The starting design is an antibody Fv directed at a SnoaL-like domain-containing protein from Paenibacillaceae. All structures and binding effects described here are inferred by computation, not observed.

Target: MMSREMKDMIDSYVQAYNTFDIEGMMSFLHDDITFRNIAGGEITTQTQGIQQFRELAQQSAAMFAVRCQTITGYNMSDNCIEVGITYTGTFAVDLPNGYKSGERLELTGTSKFKIADDKIILIEDYS

Starting design: VH: QVQLQQSGAELVRPGTSVKVSCKASGYTFAKSFIEWIKQRPGQGLEWIGVIFPGNGIANYNEKFRVKATLTADKSSSTAYMQLSSLTSDDSAVYFCARGAGDYWGQGTLVTVSA VL: DIVMTQAAPSVPVTPGESVSISCRSSKSLSRIYNLSEPFWFLQRPGQSPQVLIYRHSKRASGVPDRFSGSGSGTAFTLRISRVEAEDVGVYYCMQVTFIFGTFGSGTRLEIK

Co-folded model of the target and the binder:
């Protein structure tokens, strides 16, 4: 896949995320997708396969009244793209971790995407 | 005023299934998570998983992903946990709790006996 | 996955004195990046657990100010000043990362 096509795919995936379009997000994913959330060098969440990722994405979407990922930069290599990300959002519900509906989230980090068969096969979110 | 009322004790045979209920009142059931916790006699607390009744989506401790199935019925404000393929290791008190653990059910004793 | 360790299975205390209960996580709990928060629960004999401390150091409704939570990174402490007979029970730490929780092994508080 050409670098231009990879960038367009990631931009469209993020736009689907920002508009709560879960099936739009899934449309870019390989059936064997691996997702990892990594904080402080440790894996804190992992899913394997598109069904587990869909469930996580649906749950995450339900937690926010408003959410927005903003890409702040791109670093591309063969079938791999890293992006800088700013995350903002407002919770729609009270969470098990004690955060309340109406509280605001603001985070920065990076995300790695790996492409296989013209689909995203790996997402790693670093913070 | 918030209350979580659990179903009564169960005496069941190995290899069967059991379904424990947790009826919520005093708050908007669909807008808060329900967690499930296991406690074997004389032992500590184990987190089983959580469900969001608003969308019916459950997330599990991997140890329990095959053992437990969490569901919720918004019309009756009731959460359920089904335990399958029961063994003696499943004999325990099972608690439901709201979101951040601010309200707990009274617990349901499940005894698996041959 | 995150393991919460309470090294002391029990702690004796004389009524009126203060005590600290320790808990360690196997991974650093990042408040900002993964919404990881430590909690403390008390389970009195024959009762359901009750939350004492949530989100690191916040006392739950109705919990006396002699209970306090502190710590950061991988090390967390529950302090109980002027211990009373009603404080007898098992104290559990818990971490919650977003929606996923893990309990510590528990520490039993014994009055001498």
């Amino acid at each position: 896949m050409m670098s231009r096509e990879m960038k367009d795919m990631i931009d469209s995936y993020v736009q689907a995320y920002n508009t709560f379009d879960i099936e739009g997000m899934m449309s870019f994913l390989h059936d064997d997708i691996t997702f990892r959330n990594i904080a402080g060098g440790e894996i804190t969440t992992q899913t394997q396969g598109i069904q587990q990722f869909r469930e996580l994405a649906q749950q995450s979407a339900a937690m926010f009244a408003v959410r927005c990922q903003t890409i702040t930069g791109y670093n591309m290599s063969d079938n791999c793209i890293e992006v800088g990300i700013t995350y903002t959002g407002t919770f729609a519900v009270d969470l098990p971790n004690g955060y309340k509906s109406g509280e605001r989230l603001e985070l920065t980090g990076t995300s790695k995407f790996k492409i296989a068969d013209d689909k995203i096969i790996l997402i790693e979110d670093y913070s | 005023q918030v209350q979580l009322q659990q179903s009564g004790a169960e005496l069941v045979r190995p290899g069967t299934s059991v379904k424990v209920s947790c009826k919520a009142s005093g708050y908007t059931f669909a807008k808060s998570f329900i967690e499930w916790i296991k406690q074997r006699p004389g032992q500590g607390l184990e987190w089983i998983g959580v469900i969001f009744p608003g969308n019916g989506i459950a997330n599990y401790n991997e140890k329990f992903r095959v053992k437990a199935t969490l569901t919720a019925d918004k019309s009756s404000s009731t959460a359920y946990m089904q335990l399958s393929s029961l063994t003696s290791d499943d004999s325990a008190v099972y608690f439901c709790a709201r979101g951040a653990g601010d309200y707990w059910g009274q617990g349901t004793l499940v005894t698996v006996s041959a | 996955d995150i393991v919460m360790t309470q090294a002391a299975p029990s702690v004796p205390v004389t009524p009126g004195e203060s005590v600290s209960i320790s808990c360690r996580s196997s991974k650093s709990l990042s408040r900002i990046y993964n919404l990881s928060e430590p909690f403390w629960f008390l389970q009195r004999p024959g009762q359901s657990p009750q939350v004492l401390i949530y989100r690191h150091s916040k006392r739950a409704s109705g919990v006396p100010d002699r209970f306090s939570g502190s710590g950061s990174g991988t090390a967390f402490t529950l302090r109980i000043s002027r211990v009373e007979a009603e404080d007898v029970g098992v104290y559990y730490c818990m971490q919650v990362t977003f929606i996923f929780g893990t309990f510590g092994s528990g520490t039993r508080l014994e009055i001498k």

Heavy-chain residues carry the prefix H:, light-chain residues L:, and target residues none, with each chain numbered sequentially. CDR-H2 lies along the target helix bearing Q59 and A62, while H:F33 and CDR-L3 meet M63 and the loop around P96. CDR-L1 reaches across neighboring strands, and L:R55 forms a salt bridge with E103.

## Trial 1

How does L:S30G + L:Y33N, in CDR-L1, compare with the start?

It ranks better and becomes the current lead. Where the tyrosine rested against S127, L:N33 makes a backbone hydrogen bond to it. Position L:30 has no steady contact either way. The new bond may help, but neither mutation is tested alone.

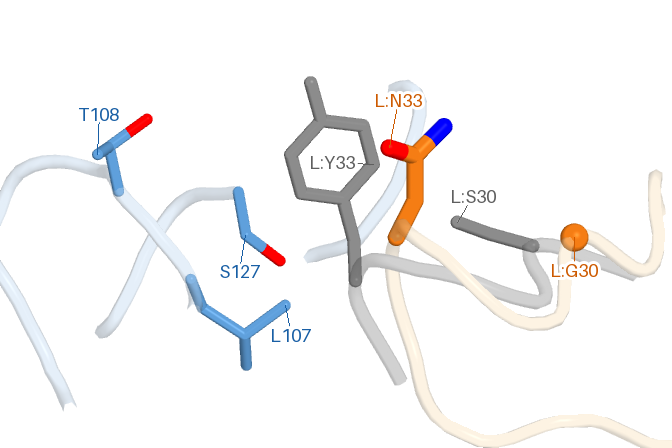
L:S30G + L:Y33N near L107, T108 and S127, with old side chains gray, new ones orange and target residues blue. Here and below, any dashes link polar atoms that lie close in one sampled model; a bond that most other predictions lack is treated as absent in the text.

## Trial 2

What does H:G99A do in CDR-H3?

The ranking is about level, so the lead stays. Glycine grazes P96, and alanine only brushes D94, L95 and P96. The extra methyl group seems to add little useful contact.

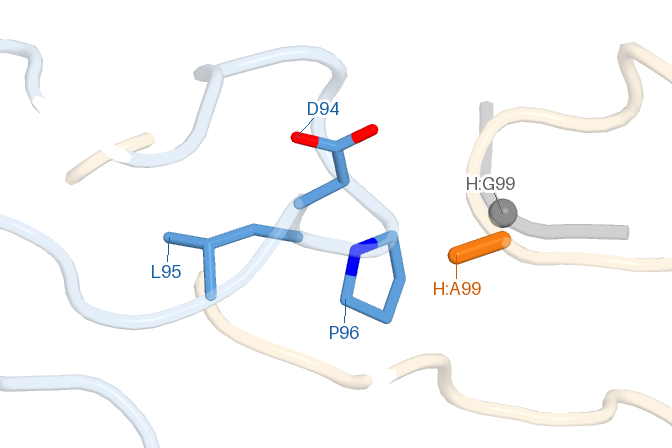
H:G99A beside D94, L95 and P96.

## Trial 3

And H:A100S, one position along?

It ranks about the same and is not kept. Both small side chains lie against P96, and the serine hydroxyl gains no hydrogen bond to the target.

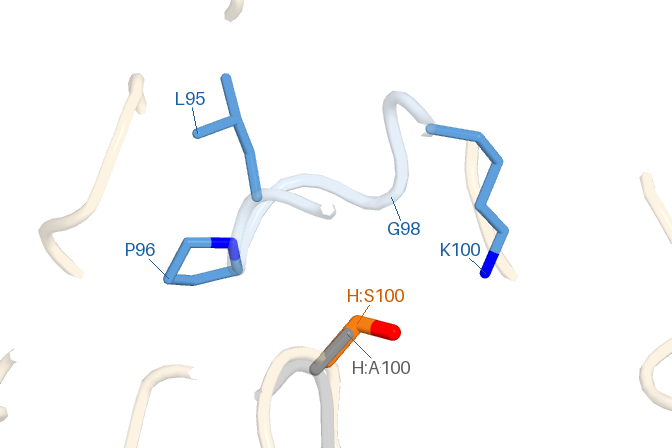
H:A100S with L95, P96, G98 and K100.

## Trial 4

How does H:G101F + L:I32W + L:N34E fare?

This variant ranks better and takes the lead. Isoleucine hardly reached L107, whereas L:W32 lays its broad ring against L105 and L107 and makes a backbone hydrogen bond to Y99. Position L:34 trades contact with A39 for hydrogen bonds to N37, T44 and T45, all suitable donors for a carboxylate. H:F101 skims P96, where glycine had no steady contact. The CDR-L1 changes look the likelier explanation, though none is isolated.

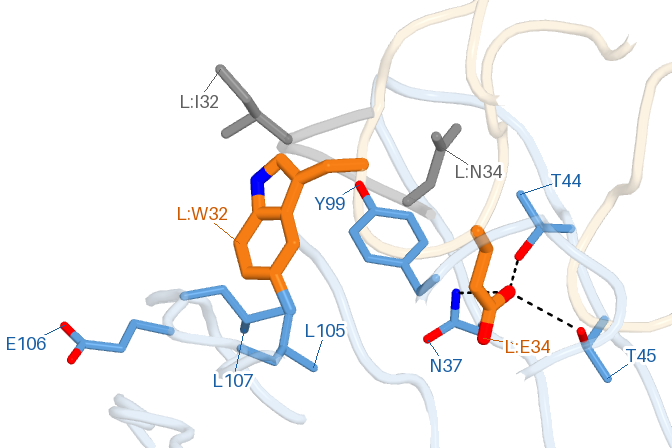
L:I32W and L:N34E among N37, T44, T45, Y99, L105 and L107.

## Trial 5

What follows from H:F33T + H:I57L + L:W32F?

The design ranks worse, leaving the lead unchanged. H:T33 hydrogen-bonds to the D94 backbone and still meets P96, but lacks the ring's contacts with M63 and V93. Isoleucine fitted against E55, Q58 and Q59, while H:L57 only skims the helix. L:F32 keeps L107 but loses L105 and Y99. The binder shifts, and the new bonds apparently cannot replace the lost packing.

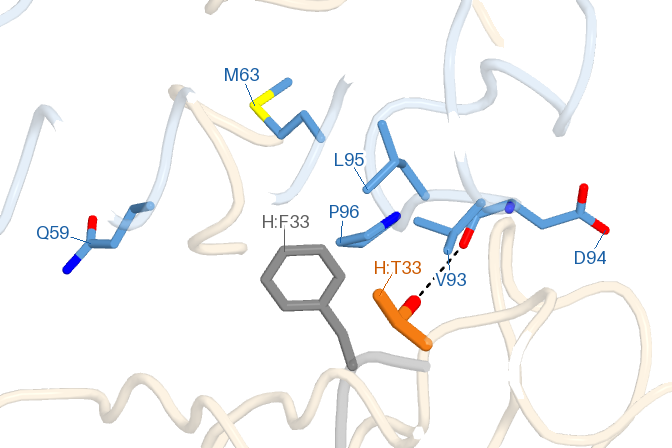
H:F33T with M63, V93, D94 and P96.

## Trial 6

Where does H:F101G + L:F98H land?

It ranks far worse and is dropped. L:F98, in CDR-L3, sat against hydrophobic L56 and M63, but the more polar histidine only grazes T44, T45, P96 and N97. Restoring H:G101 removes a faint touch on P96. Losing the L:F98 packing is the more plausible cause, although the effects are not separated.

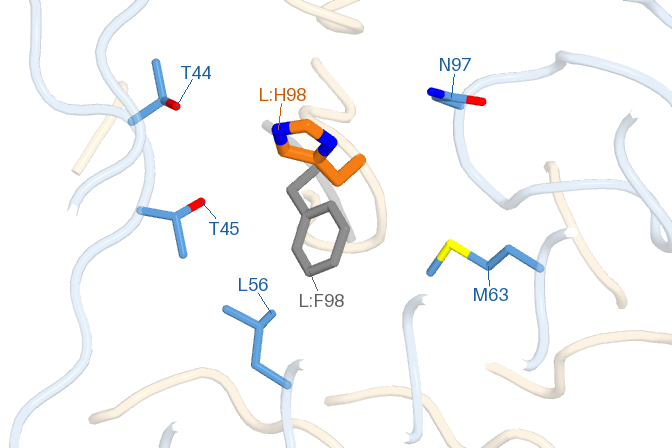
L:F98H near T44, T45, L56, M63 and N97.

## Trial 7

What happens with L:N33I alone?

It ranks better, giving a new lead. The asparagine, by now resting against L107, gives way to an isoleucine nestled among F91, Y99 and L105. A branched hydrocarbon probably suits that hydrophobic patch better than an amide. The loop also resettles: L:W32 moves from L107 to A39 and G40, and L:E34 loses its hydrogen bond to T44.

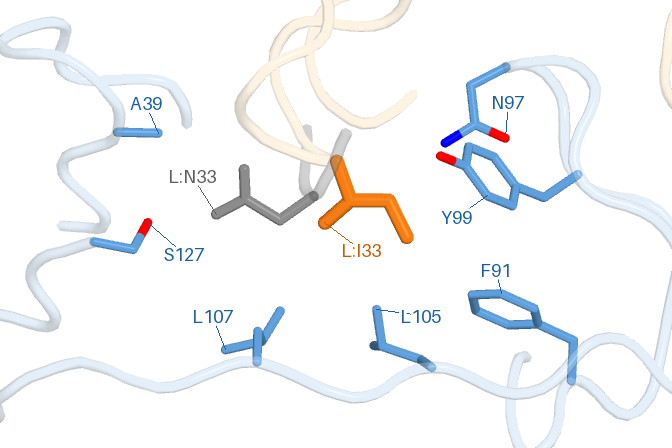
L:N33I with F91, Y99, L105 and L107.

## Trial 8

How does L:W32L + L:E34N + L:F98M compare?

The lead stands, as this variant ranks far worse. L:L32 meets Y87 instead of A39 and G40. The restored L:N34 hydrogen-bonds to T45 rather than N37. L:M98 keeps M63 but exchanges T45 and L56 for F91 and L95. The whole binder shifts, perhaps because flexible aliphatic chains hold it in place less well than rings.

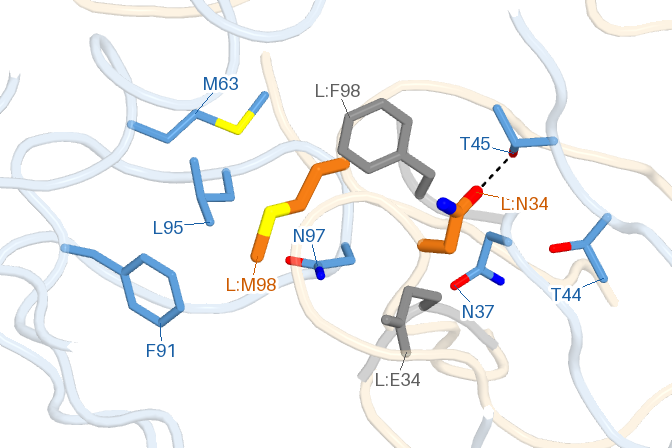
L:F98M and L:E34N with N37, T45, M63, F91 and L95.

## Trial 9

What is the effect of H:F52H + H:I57Q + L:K27N?

It ranks far worse and is set aside. H:H52 keeps A62 and V93 and adds a hydrogen bond to the A62 backbone. H:Q57 bonds to the backbone of E55 and Q59 but no longer packs against E55 or Q58. L:N27 reduces a salt bridge with E42 to a hydrogen bond, and H:N55 lets go of Q59. Polar groups are costly to strip of water, which may outweigh their new bonds.

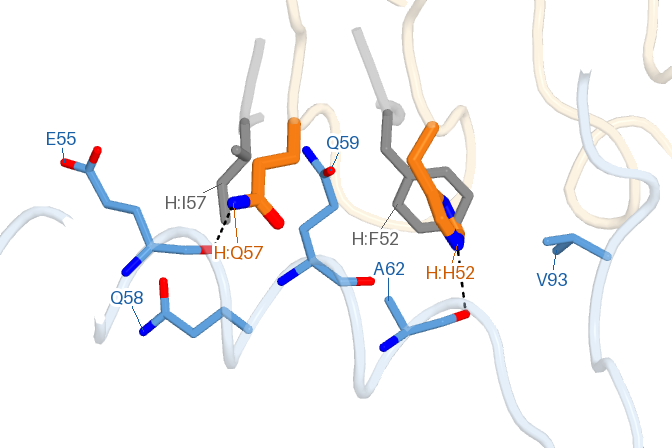
H:I57Q and H:F52H with E55, Q58, Q59, A62 and V93.

## Trial 10

What about H:F33K + H:G99D?

The pair ranks far worse and is discarded. No reliable placement emerges, so new contacts cannot be read. In the lead, H:F33 touches M63, V93 and P96, and H:G99 lies near L95 and P96. Charges are plausibly ill suited to this nonpolar patch.

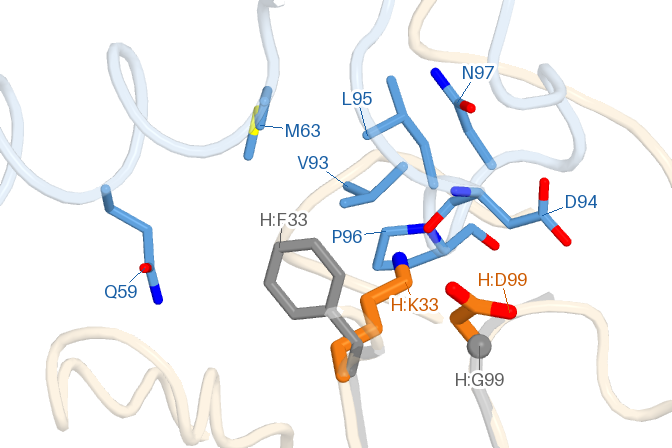
H:F33K + H:G99D laid onto the lead's pose, near M63, V93, L95 and P96.

## Trial 11

How does H:F33L + H:F52N + L:Y54Q turn out?

Ranking far worse, it is not carried forward. Its position on the target is too uncertain to assign contacts. It removes the heavy-chain rings flanking V93 and a framework tyrosine lying against G98 and K100, so lost aromatic packing is a reasonable guess.

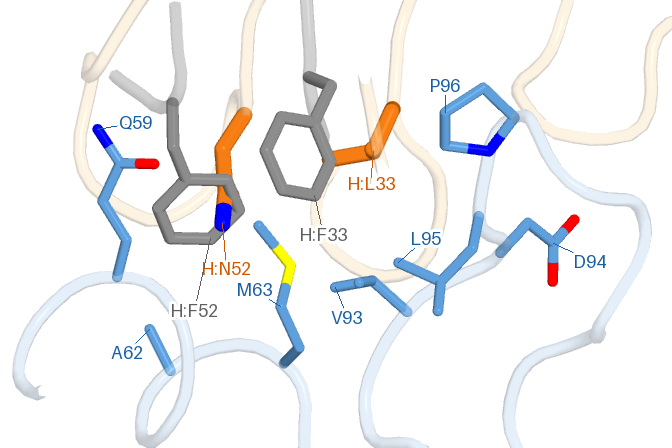
H:F33L and H:F52N with A62, M63, V93 and P96.

## Trial 12

What does H:N55D + H:A100T bring?

It ranks worse, and the lead is retained. H:N55 hydrogen-bonded to Q59, but aspartate, which lacks the amide's donor group, only brushes the helix. Neighboring H:I57 also loses its backbone bond to Q59. H:T100 turns alanine's faint contacts into packing against D94 and G98 and a hydrogen bond to K100, seemingly too little to compensate.

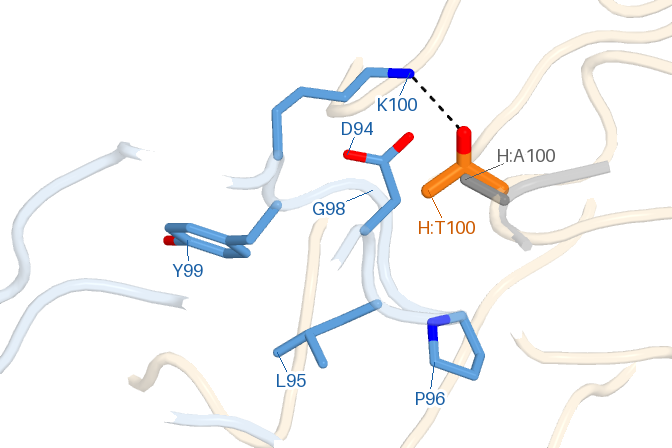
H:A100T with D94, G98 and K100.

## Trial 13

Where does H:F52L + H:I57L rank?

It ranks far worse, so the lead holds. H:L52 keeps V93 but loses A62. H:L57 retains only packing against Q59, and the H:N55 hydrogen bond disappears. Both replacements are hydrophobic, suggesting that shape matters along this helix.

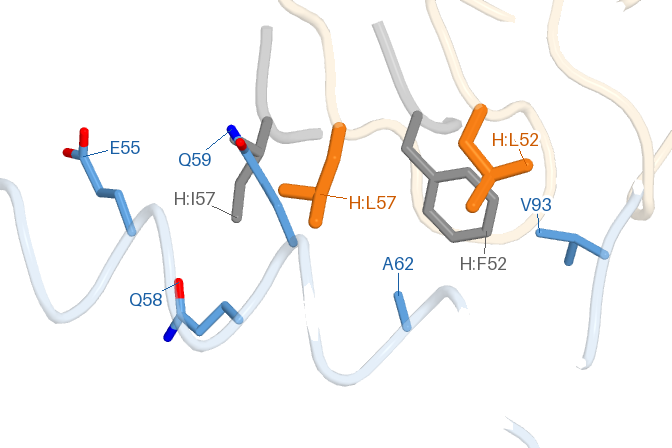
H:I57L and H:F52L with E55, Q58, Q59, A62 and V93.

## Trial 14

What comes of H:F52L + H:I57R + L:F98M?

This combination ranks far worse and is not adopted. H:L52 again misses A62. H:R57 hydrogen-bonds to Q58 but gives up E55 and the backbone bond to Q59. L:M98 leaves T45 and L56 and only grazes M63. A new salt bridge from H:D102 to K100 does not appear to offset the looser fit.

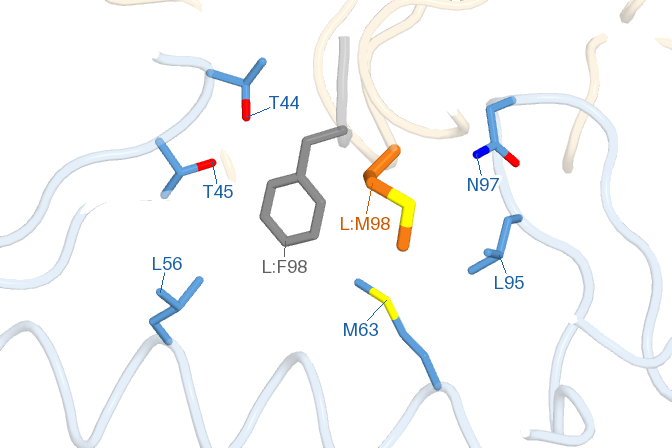
L:F98M near T45, L56, M63 and L95.

## What the target wants

The best design comes from trial 7 and ranks far better than the start, with a confidently predicted interface. It carries H:G101F + L:S30G + L:I32W + L:Y33I + L:N34E.

Final design: VH: QVQLQQSGAELVRPGTSVKVSCKASGYTFAKSFIEWIKQRPGQGLEWIGVIFPGNGIANYNEKFRVKATLTADKSSSTAYMQLSSLTSDDSAVYFCARGAFDYWGQGTLVTVSA VL: DIVMTQAAPSVPVTPGESVSISCRSSKSLGRWIELSEPFWFLQRPGQSPQVLIYRHSKRASGVPDRFSGSGSGTAFTLRISRVEAEDVGVYYCMQVTFIFGTFGSGTRLEIK

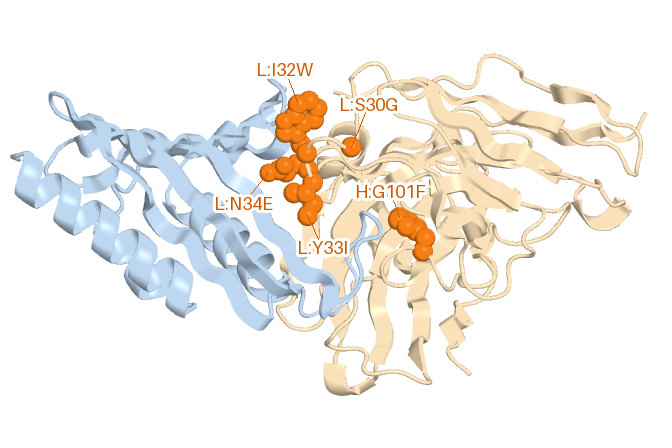
The final complex, with the target pale blue, the binder pale orange and side chains differing from the start as orange spheres.

The predictions favor a branched hydrophobic side chain at L:33, against F91, Y99 and L105. This is the only gain traced to a single mutation. Beside it they favor tryptophan at L:32 and glutamate at L:34, which hydrogen-bonds to N37.

On evidence from combined mutations, they also favor phenylalanine at H:33, H:52 and L:98, covering the nonpolar surface of L56, A62, M63, V93 and P96. Along the helix, isoleucine at H:57 and asparagine at H:55 preserve the hydrogen bonds to Q59. The salt bridges from L:K27 to E42 and L:R55 to E103 are present in the best model, while small changes at H:99 and H:100 make little difference.

The predictions argue against charges beside M63, V93 and P96, against replacing the interface rings with smaller or more polar side chains, and against trading close packing for extra hydrogen bonds.